The target is a DUF5655 domain-containing protein from Actinomycetota. Its binding site combines strands, loops and a helix, presenting tryptophans and valines among polar and charged residues.

Target sequence: MDRWTVEDALEDSRCGLAVHEAVLAALRTAGPVEVHPTRTQVAYRRRRAFAWLWWPGRWLRHPTADVVLTVSLGRVDDSPRWKEVVHPTRLHWVHHLEVSTAADVDAQVAAWLREAYDRAG

The binder is a nanobody, which starts as: EVQLAESGGGLVEPGGSLRLSCAASGRTSGIFISGWGRQAPGKQRELVATITLEGGTDYVDSVKGRFTISRDNAKNTVYLQMNSLKPEDTAVYYCNALYFNDDLERLESWGQGTQVTVSS

Computed backbone of the complex, before any changes:
Amino acid sequence: MDRWTVEDALEDSRCGLAVHEAVLAALRTAGPVEVHPTRTQVAYRRRRAFAWLWWPGRWLRHPTADVVLTVSLGRVDDSPRWKEVVHPTRLHWVHHLEVSTAADVDAQVAAWLREAYDRAG
Amino acid sequence: EVQLAESGGGLVEPGGSLRLSCAASGRTSGIFISGWGRQAPGKQRELVATITLEGGTDYVDSVKGRFTISRDNAKNTVYLQMNSLKPEDTAVYYCNALYFNDDLERLESWGQGTQVTVSS
């Protein structure tokens, strides 16, 4: 149904497509997930979106990472790996992870994705 | 949604200065990147300066050293100080915000724009 593809959203990144595949692999044991690409991002969704993959170079001329993986949790996670945490609503904290390679989607990231997945259902 | 209102544009001589302001209203707690873009006649709109939630700034080369983006969080306002203005800076300037709304949609808002004209 979408007018955009994952490739459209991530075409300017070096590793975005590989990171996308790693995110899907990390979520495979958690259950079904909807993938909603737009021109500027890939959203991962159950009843609501719980994670997003996006290229920061559209907004930053000198980004420090190739892509950003954003994960919504019901808590503040205090890991130093998070570049930034935003609190848009009372019950949701969105955490921005800078990602330079698909290998950055490791066991810790997979655990965060599964926590976010479980909470979004 | 986040609404953005620009002010401070006008007519100025080359070498002059202007300060643009962008007031954000609505659900502003989700904003994580703010910026200024501009659109000159016959050209596409482009971001020229951005500021992150942490205060990190970024500029396109053509304005670096002349323009300064800053933020007053208490007022939900972002500024663009423009010095040493050139005729090439003539454009409509738009405020920009990247944010998450109440439904956890990642959205982008642009203001209505303010005209900056640098007379030759």
């Amino acid at each position: 149904m979408d007018r955009w593809t994952v490739e459209d959203a991530l075409e300017d990144s070096r590793c975005g497509l590989a990171v996308h595949e790693a995110v899907l692999a990390a979520l495979r044991t958690a259950g079904p997930v909807e993938v909603h690409p737009t021109r500027t991002q890939v959203a991962y969704r159950r009843r609501r979106a719980f994670a997003w993959l996006w290229w920061p170079g559209r907004w930053l001329r000198h980004p420090t990472a190739d892509v950003v993986l954003t994960v919504s949790l019901g808590r503040v996670d205090d890991s130093p790996r998070w570049k930034e945490v935003v609190h848009p609503t009372r019950l949701h904290w969105v955490h921005h992870l800078e990602v330079s390679t698909a290998a950055d989607v490791d066991a810790q990231v997979a655990a965060w994705l599964r926590e976010a997945y479980d909470r979004a259902g | 949604e986040v609404q953005l209102a620009e002010s401070g544009g006008g007519l100025v001589e080359p070498g002059g200065s202007l300060r643009l302001s962008c007031a954000a209203s609505g659900r502003t707690s989700g904003i994580f990147i703010s910026g200024w873009g501009r659109q000159a006649p016959g050209k596409q709109r482009e971001l020229v300066a951005t500021i992150t939630l942490e205060g990190g700034t970024d500029y396109v080369d053509s304005v670096k050293g002349r323009f300064t983006i800053s933020r007053d969080n208490a007022k939900n306002t972002v500024y663009l100080q423009m010095n040493s203005l050139k005729p090439e800076d003539t454009a409509v300037y738009y405020c920009n915000a990247l944010y998450f709304n109440d439904d956890l949609e990642r959205l982008e808002s642009w203001g209505q724009g303010t005209q900056v004209t640098v007379s030759s």

All structures and outcomes here come from computation, and none is measured. Each variant is compared with the parent, the best design so far. Numbering runs sequentially along each chain, and residues belong to the binder unless marked as the target's.

## Positions 104 and 108

What do p.Leu104Phe and p.Glu108Gly do in CDR3? The variant ranks far lower. In the parent, Leu104 rests against target Trp52 and His92, while Glu108 hydrogen-bonds to target Trp59. Glycine cannot supply that side-chain bond, but the variant has no reliable modelled placement, so the cause stays open.

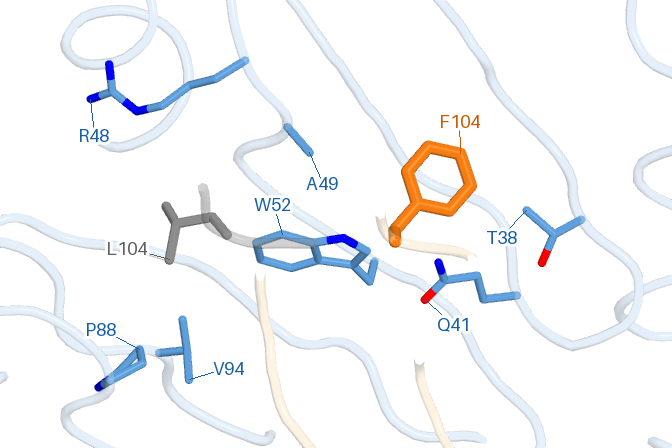
The edit p.Leu104Phe is overlaid on the parent's pose near target Trp52 and Val94, with the old side chain gray, the new orange and target residues blue. Only one of the repeated predictions is pictured each time, with dashes for its possible hydrogen bonds; the discussion ignores those that don't recur across predictions.

## Positions 30 and 98

How do p.Gly30Leu and p.Leu98Ser fare? They give a much poorer predicted binder. Gly30 in CDR1 only grazes target Val86 and Pro88, and Leu98 in CDR3 lies against target Trp59. Added bulk or lost hydrophobic contact could be responsible, though the new complex is too uncertain to tell.

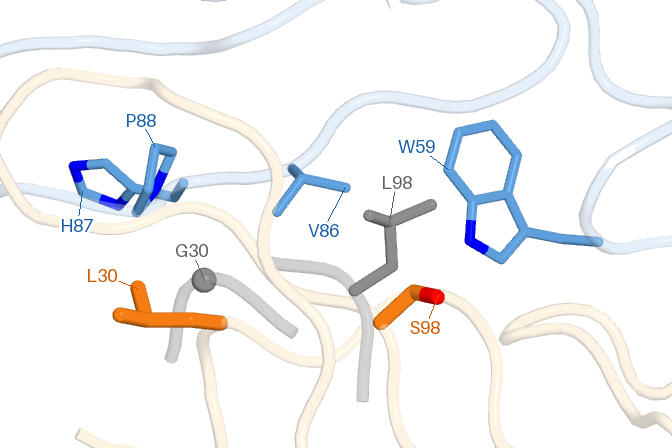
The edits p.Gly30Leu and p.Leu98Ser appear with target Trp59, Val86 and Pro88.

## Positions 98 and 106

What follows from p.Leu98Val with p.Arg106His? The variant is predicted to bind more weakly. Val98 still meets target Trp59. His106 touches target Gln41, Trp54 and Trp59 but lacks arginine's hydrogen bonds to target Thr40 and Gln41. A new salt bridge from Glu108 to target Arg39 apparently cannot compensate.

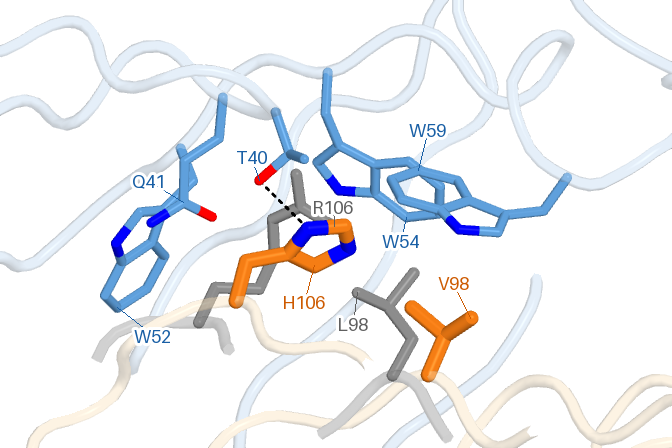
The edits p.Leu98Val and p.Arg106His appear with target Gln41, Trp54 and Trp59.

## Positions 32 and 98

Does p.Phe32Leu with p.Leu98Asp help? No, the variant ranks lower. In CDR1, Leu32 keeps target Val86 and His96 but loses the ring's contact with target Trp54. Asp98 stays against target Trp59, where a charge probably suits the aromatic surface less well than leucine.

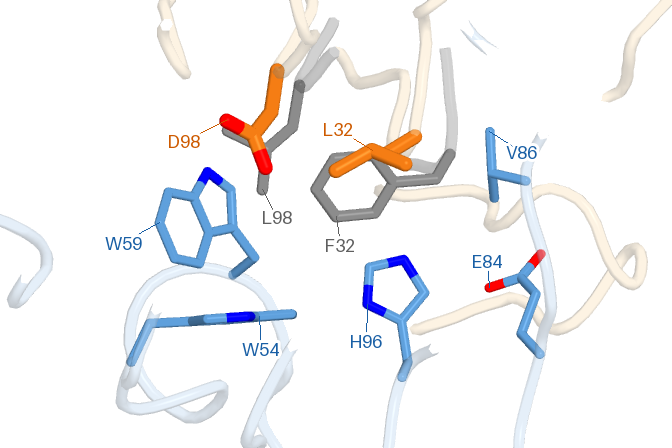
The edits p.Phe32Leu and p.Leu98Asp are shown with target Trp54, Trp59 and His96.

## Positions 29 and 98

What about p.Ser29Asn and p.Leu98Arg? They are predicted to destabilize the complex greatly. The parent's Ser29 hydrogen-bonds to the backbone of target Pro88, and arginine would bring a long, charged chain toward target Trp59. Without a dependable pose, neither edit can be singled out.

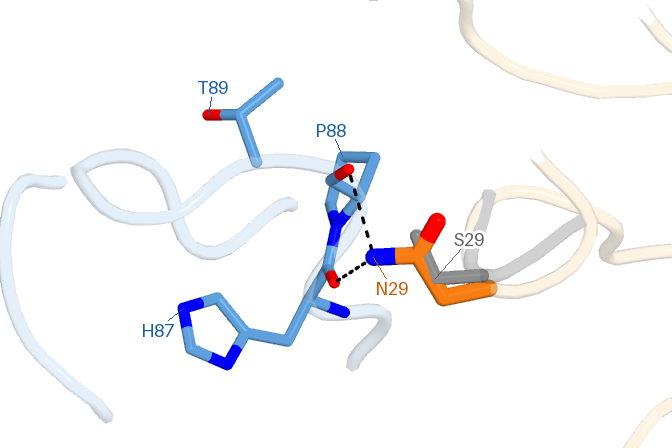
The edit p.Ser29Asn is shown with target His87, Pro88 and Thr89.

## Positions 29 and 30

How does CDR1 take p.Ser29Tyr and p.Gly30Met? The variant ranks far lower. Met30 settles against target Pro88, but Tyr29 gives up serine's hydrogen bond and finds no lasting partner. Phe32 also loses target Val86 and His96, suggesting that the extra bulk shifts the loop.

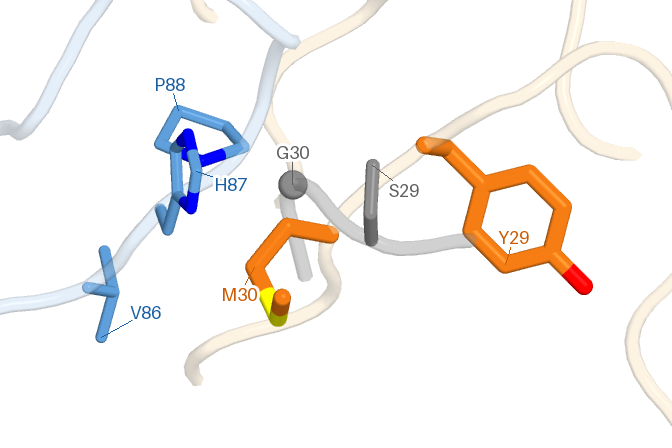
The edits p.Ser29Tyr and p.Gly30Met appear near target Val86 and Pro88, with the parent overlaid on the new pose.

## Positions 33 and 100

Do p.Ile33Val and p.Phe100Tyr make a difference? The variant ranks about level, and the parent stays. The shorter Val33 lets go of target Trp59. Tyr100 loses target Trp52 but gains target Val86 and a hydrogen bond to target His96, so gains and losses may cancel.

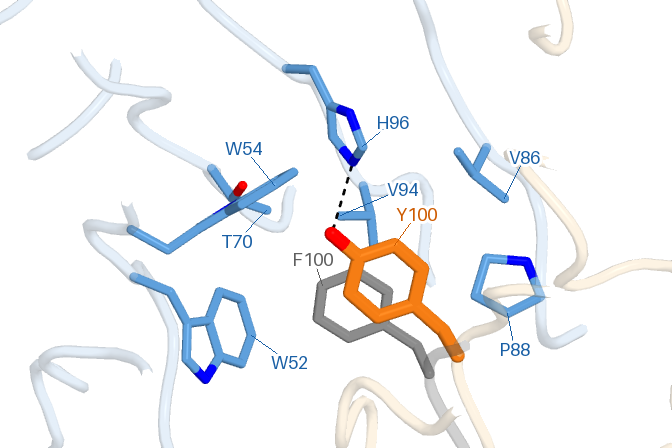
The edit p.Phe100Tyr is shown among target Trp52, Val86 and His96.

## Positions 53 and 54

What happens with p.Leu53Arg and p.Glu54Thr in CDR2? The variant is a poorer predicted binder. Thr54 removes a negative charge near target Glu84 and bonds to it through its own backbone, while Arg53 adds contact with target Val86. Although Phe32 loses that valine, the contacts do not clearly explain the decline.

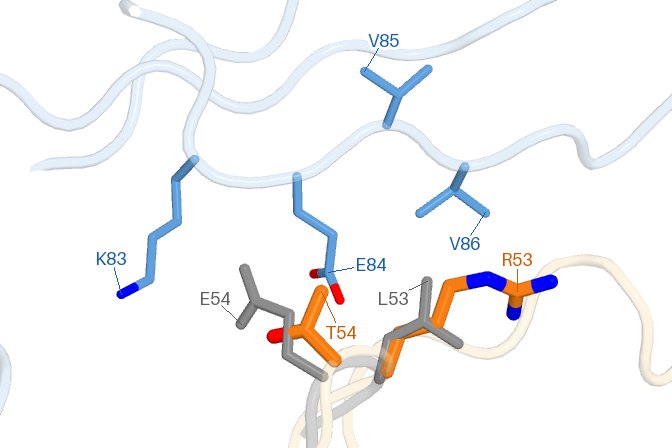
The edits p.Leu53Arg and p.Glu54Thr appear beside target Glu84 and Val86.

## Positions 101 and 104

Where does p.Asn101Thr with p.Leu104Phe land? The variant ranks lower. Phe104 keeps leucine's partners and adds target Arg48, while position 101, already marginal, makes no consistent contact. Phe32 loses target Val86 and Ile33 loses target Trp59, so these CDR3 edits may cost contact in CDR1.

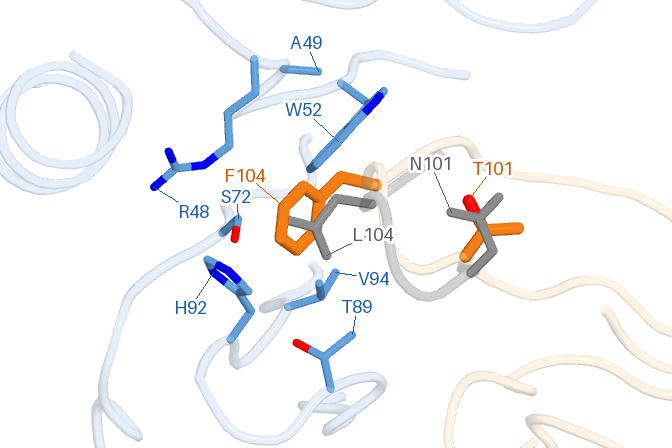
The edits p.Asn101Thr and p.Leu104Phe appear with target Arg48, Trp52 and Thr89.

## Positions 100 and 106

How do p.Phe100Leu and p.Arg106Phe fare? The variant is predicted to bind more tightly and becomes the parent. Phe106 trades arginine's hydrogen bonds for packing that takes in target Trp52 alongside Gln41 and Trp54. Leu100 loses target Thr70 and His96, but Ile33 and Leu98 both gain target Trp54. A ring plausibly suits these tryptophans, although the two edits are not separated here.

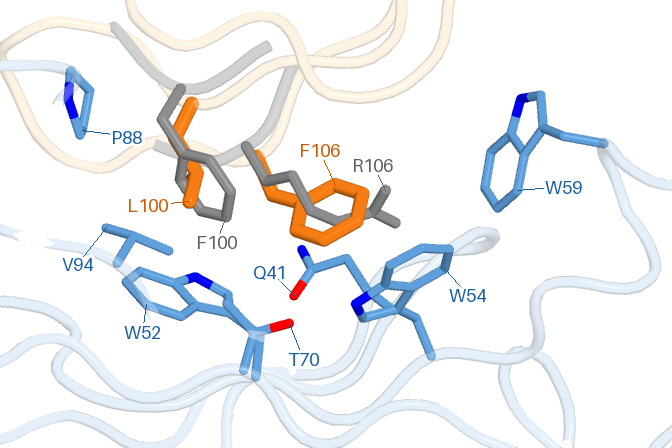
The edits p.Phe100Leu and p.Arg106Phe are shown with target Gln41, Trp52 and Trp54.

## Positions 98 and 104

What comes of p.Leu98Trp and p.Leu104Gln? The variant ranks far lower. The parent's Leu98 touches target Trp54 and Trp59, and Leu104 touches target Trp52 and His92. Tryptophan may be too large and glutamine too polar, but no trustworthy pose emerges to check either idea.

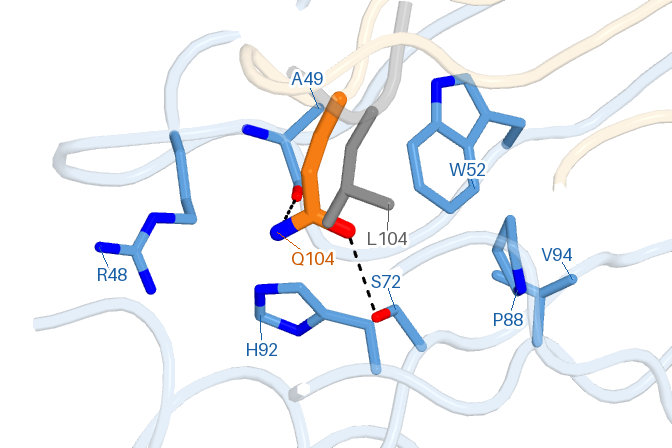
The edit p.Leu104Gln is shown with target Trp52 and His92.

## Positions 50 and 59

Does CDR2 benefit from p.Thr50Leu and p.Tyr59Trp? No, predicted binding is much weaker. Leu50 makes fuller contact with target Trp59 and Leu60, while the binder's new Trp59, like tyrosine, only skims target Arg61 and His62. Leu98 loses target Trp54, which hardly explains so large a drop.

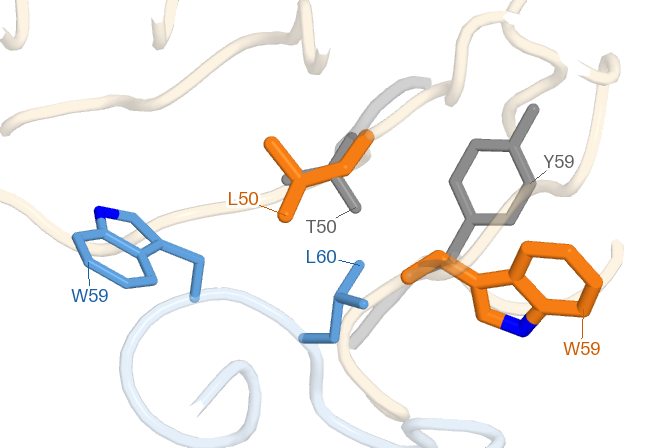
The edits p.Thr50Leu and p.Tyr59Trp appear with target Trp59 and Leu60.

## Positions 53 and 54 again

What do p.Leu53Phe and p.Glu54Ser bring? They give a better predicted binder, and both carry forward. Phe53 lies against target Val86, where leucine leaned on target Glu84. Ser54 keeps the parent's backbone hydrogen bond to that glutamate and adds one from its side chain. Replacing a like charge with a small hydrogen-bond donor probably helps, as may the ring's hydrophobic contact.

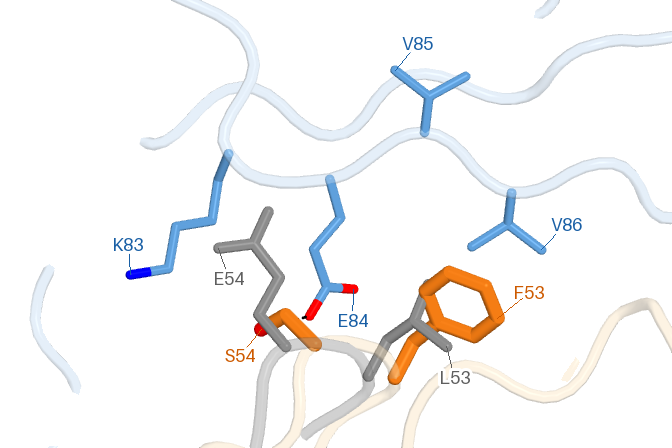
The edits p.Leu53Phe and p.Glu54Ser appear beside target Glu84 and Val86.

## Positions 100 and 101

What about p.Leu100Phe with p.Asn101Thr? The pair is predicted to stabilize the complex, making this the new parent. The restored Phe100 regains target Thr70 while keeping target Trp52, Pro88 and Val94. Thr101, like asparagine, just brushes target Thr89. The ring may fill its space better, though Glu105 also gains a salt bridge to target Arg45.

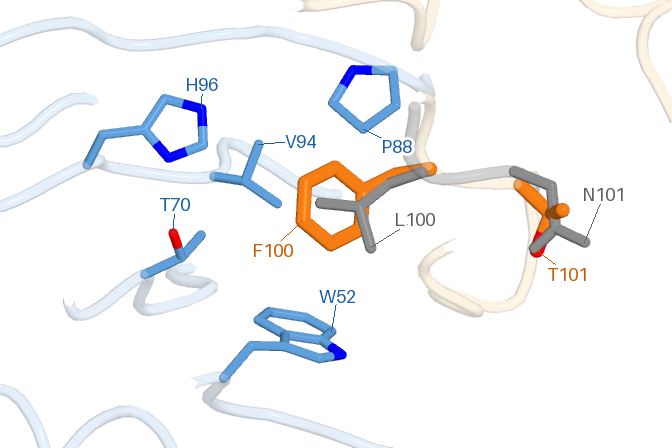
The edits p.Leu100Phe and p.Asn101Thr are shown with target Trp52, Thr70 and Val94.

## Positions 102 and 106

How does CDR3 take p.Asp102Asn and p.Phe106Leu? The variant is a far poorer predicted binder. Leu106 holds target Gln41 but loses target Trp52 and Trp54. Asn102 loosens contact with target Thr89, and the Glu105 salt bridge disappears. Lost aromatic packing is a likely contributor.

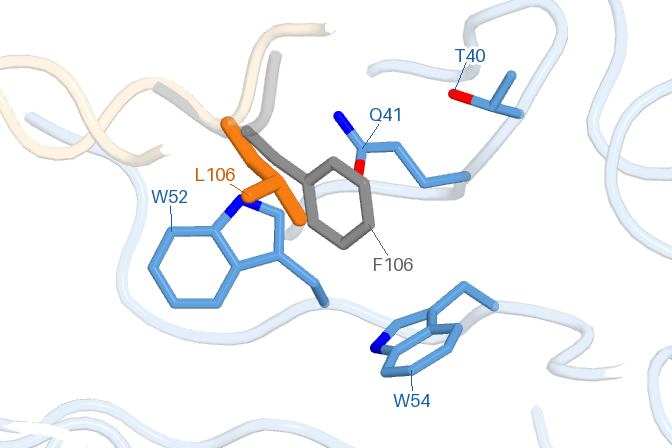
The edit p.Phe106Leu appears with target Gln41, Trp52 and Trp54.

## Positions 32 and 106

What follows from p.Phe32Leu and p.Phe106Ile? The variant ranks far lower. Leu32 exchanges target Trp54 and His96 for target Val86. Ile106 also loses target Trp54, along with the backbone hydrogen bond to target Gln41. These branched chains seem unable to cover the tryptophan as the rings do.

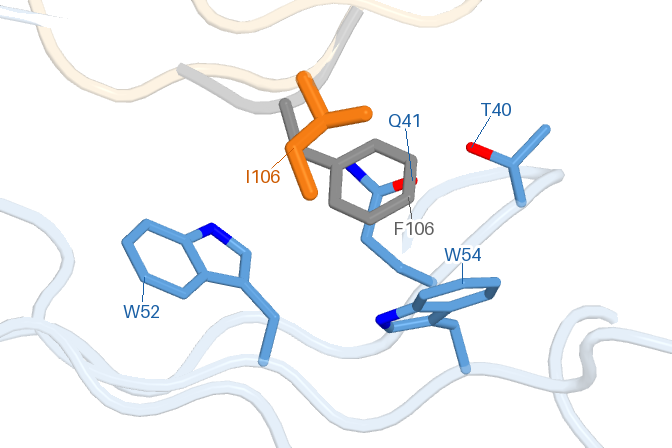
The edit p.Phe106Ile is shown with target Gln41, Trp52 and Trp54.

## Positions 54 and 106

Where do p.Ser54Thr and p.Phe106Met land? The variant is predicted to bind more weakly. Thr54 loses serine's side-chain hydrogen bond to target Glu84, while Met106 keeps all of phenylalanine's partners. The missing bond or methionine's greater flexibility could account for the difference.

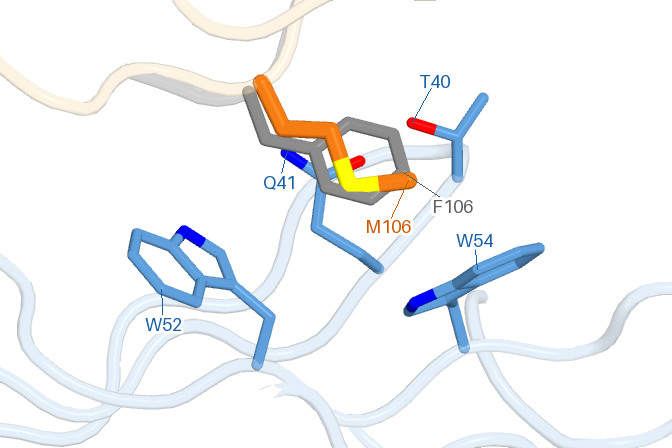
The edit p.Phe106Met appears near target Gln41, Trp52 and Trp54.

## Positions 53 and 59

Do p.Phe53Met and p.Tyr59Pro make a difference? Predicted binding is essentially unchanged, so the parent stays. Met53 keeps target Val86 and exchanges target Glu84 for target Val85. Pro59 remains at the fringe near target His62, while Thr50 gains a hydrogen bond to the backbone of target Trp59, perhaps offsetting the loss.

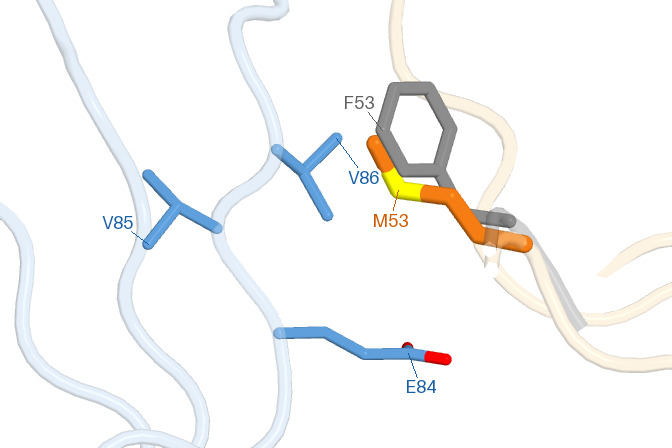
The edit p.Phe53Met is shown with target Glu84, Val85 and Val86.

## What this target wants

The best design carries p.Leu53Phe, p.Glu54Ser, p.Asn101Thr and p.Arg106Phe. It ranks far higher than the start, with a confidently predicted interface.

Its sequence is: EVQLAESGGGLVEPGGSLRLSCAASGRTSGIFISGWGRQAPGKQRELVATITFSGGTDYVDSVKGRFTISRDNAKNTVYLQMNSLKPEDTAVYYCNALYFTDDLEFLESWGQGTQVTVSS

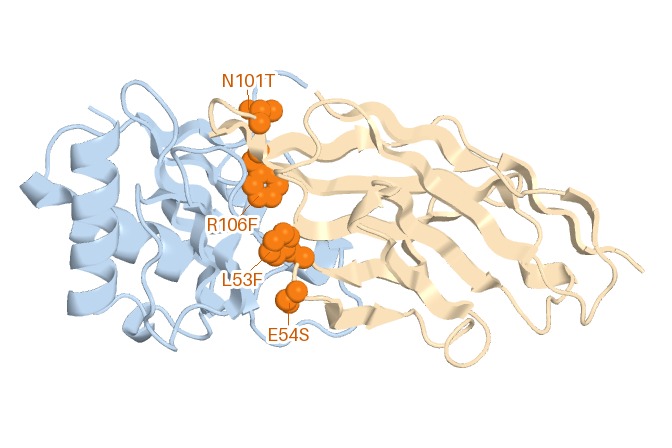
The whole complex shows the target in pale blue and the binder in pale orange, with side chains that differ from the start as orange spheres.

The predictions favor aromatic packing around target Trp52 and Trp54, supplied by Phe32, Phe100 and Phe106. Leu98 covers target Trp59, and Leu104 meets target Trp52 and His92. In CDR2, they favor a hydrophobic side chain at position 53 against target Val86, and a small donor, Ser54, facing target Glu84.

Polar contacts surround this core. Ser29 bonds to the backbone of target Pro88, Asp58 to target Arg61 and His62, and Glu108 to target Trp59, while Glu105 pairs with target Arg45. No edit tests Asp58 or Glu105.

The predictions argue against enlarging Ser29 or Gly30, replacing Leu98 or Leu104, and swapping Phe32 or Phe106 for aliphatic side chains. Because every variant pairs its edits, these preferences for single positions remain inferences.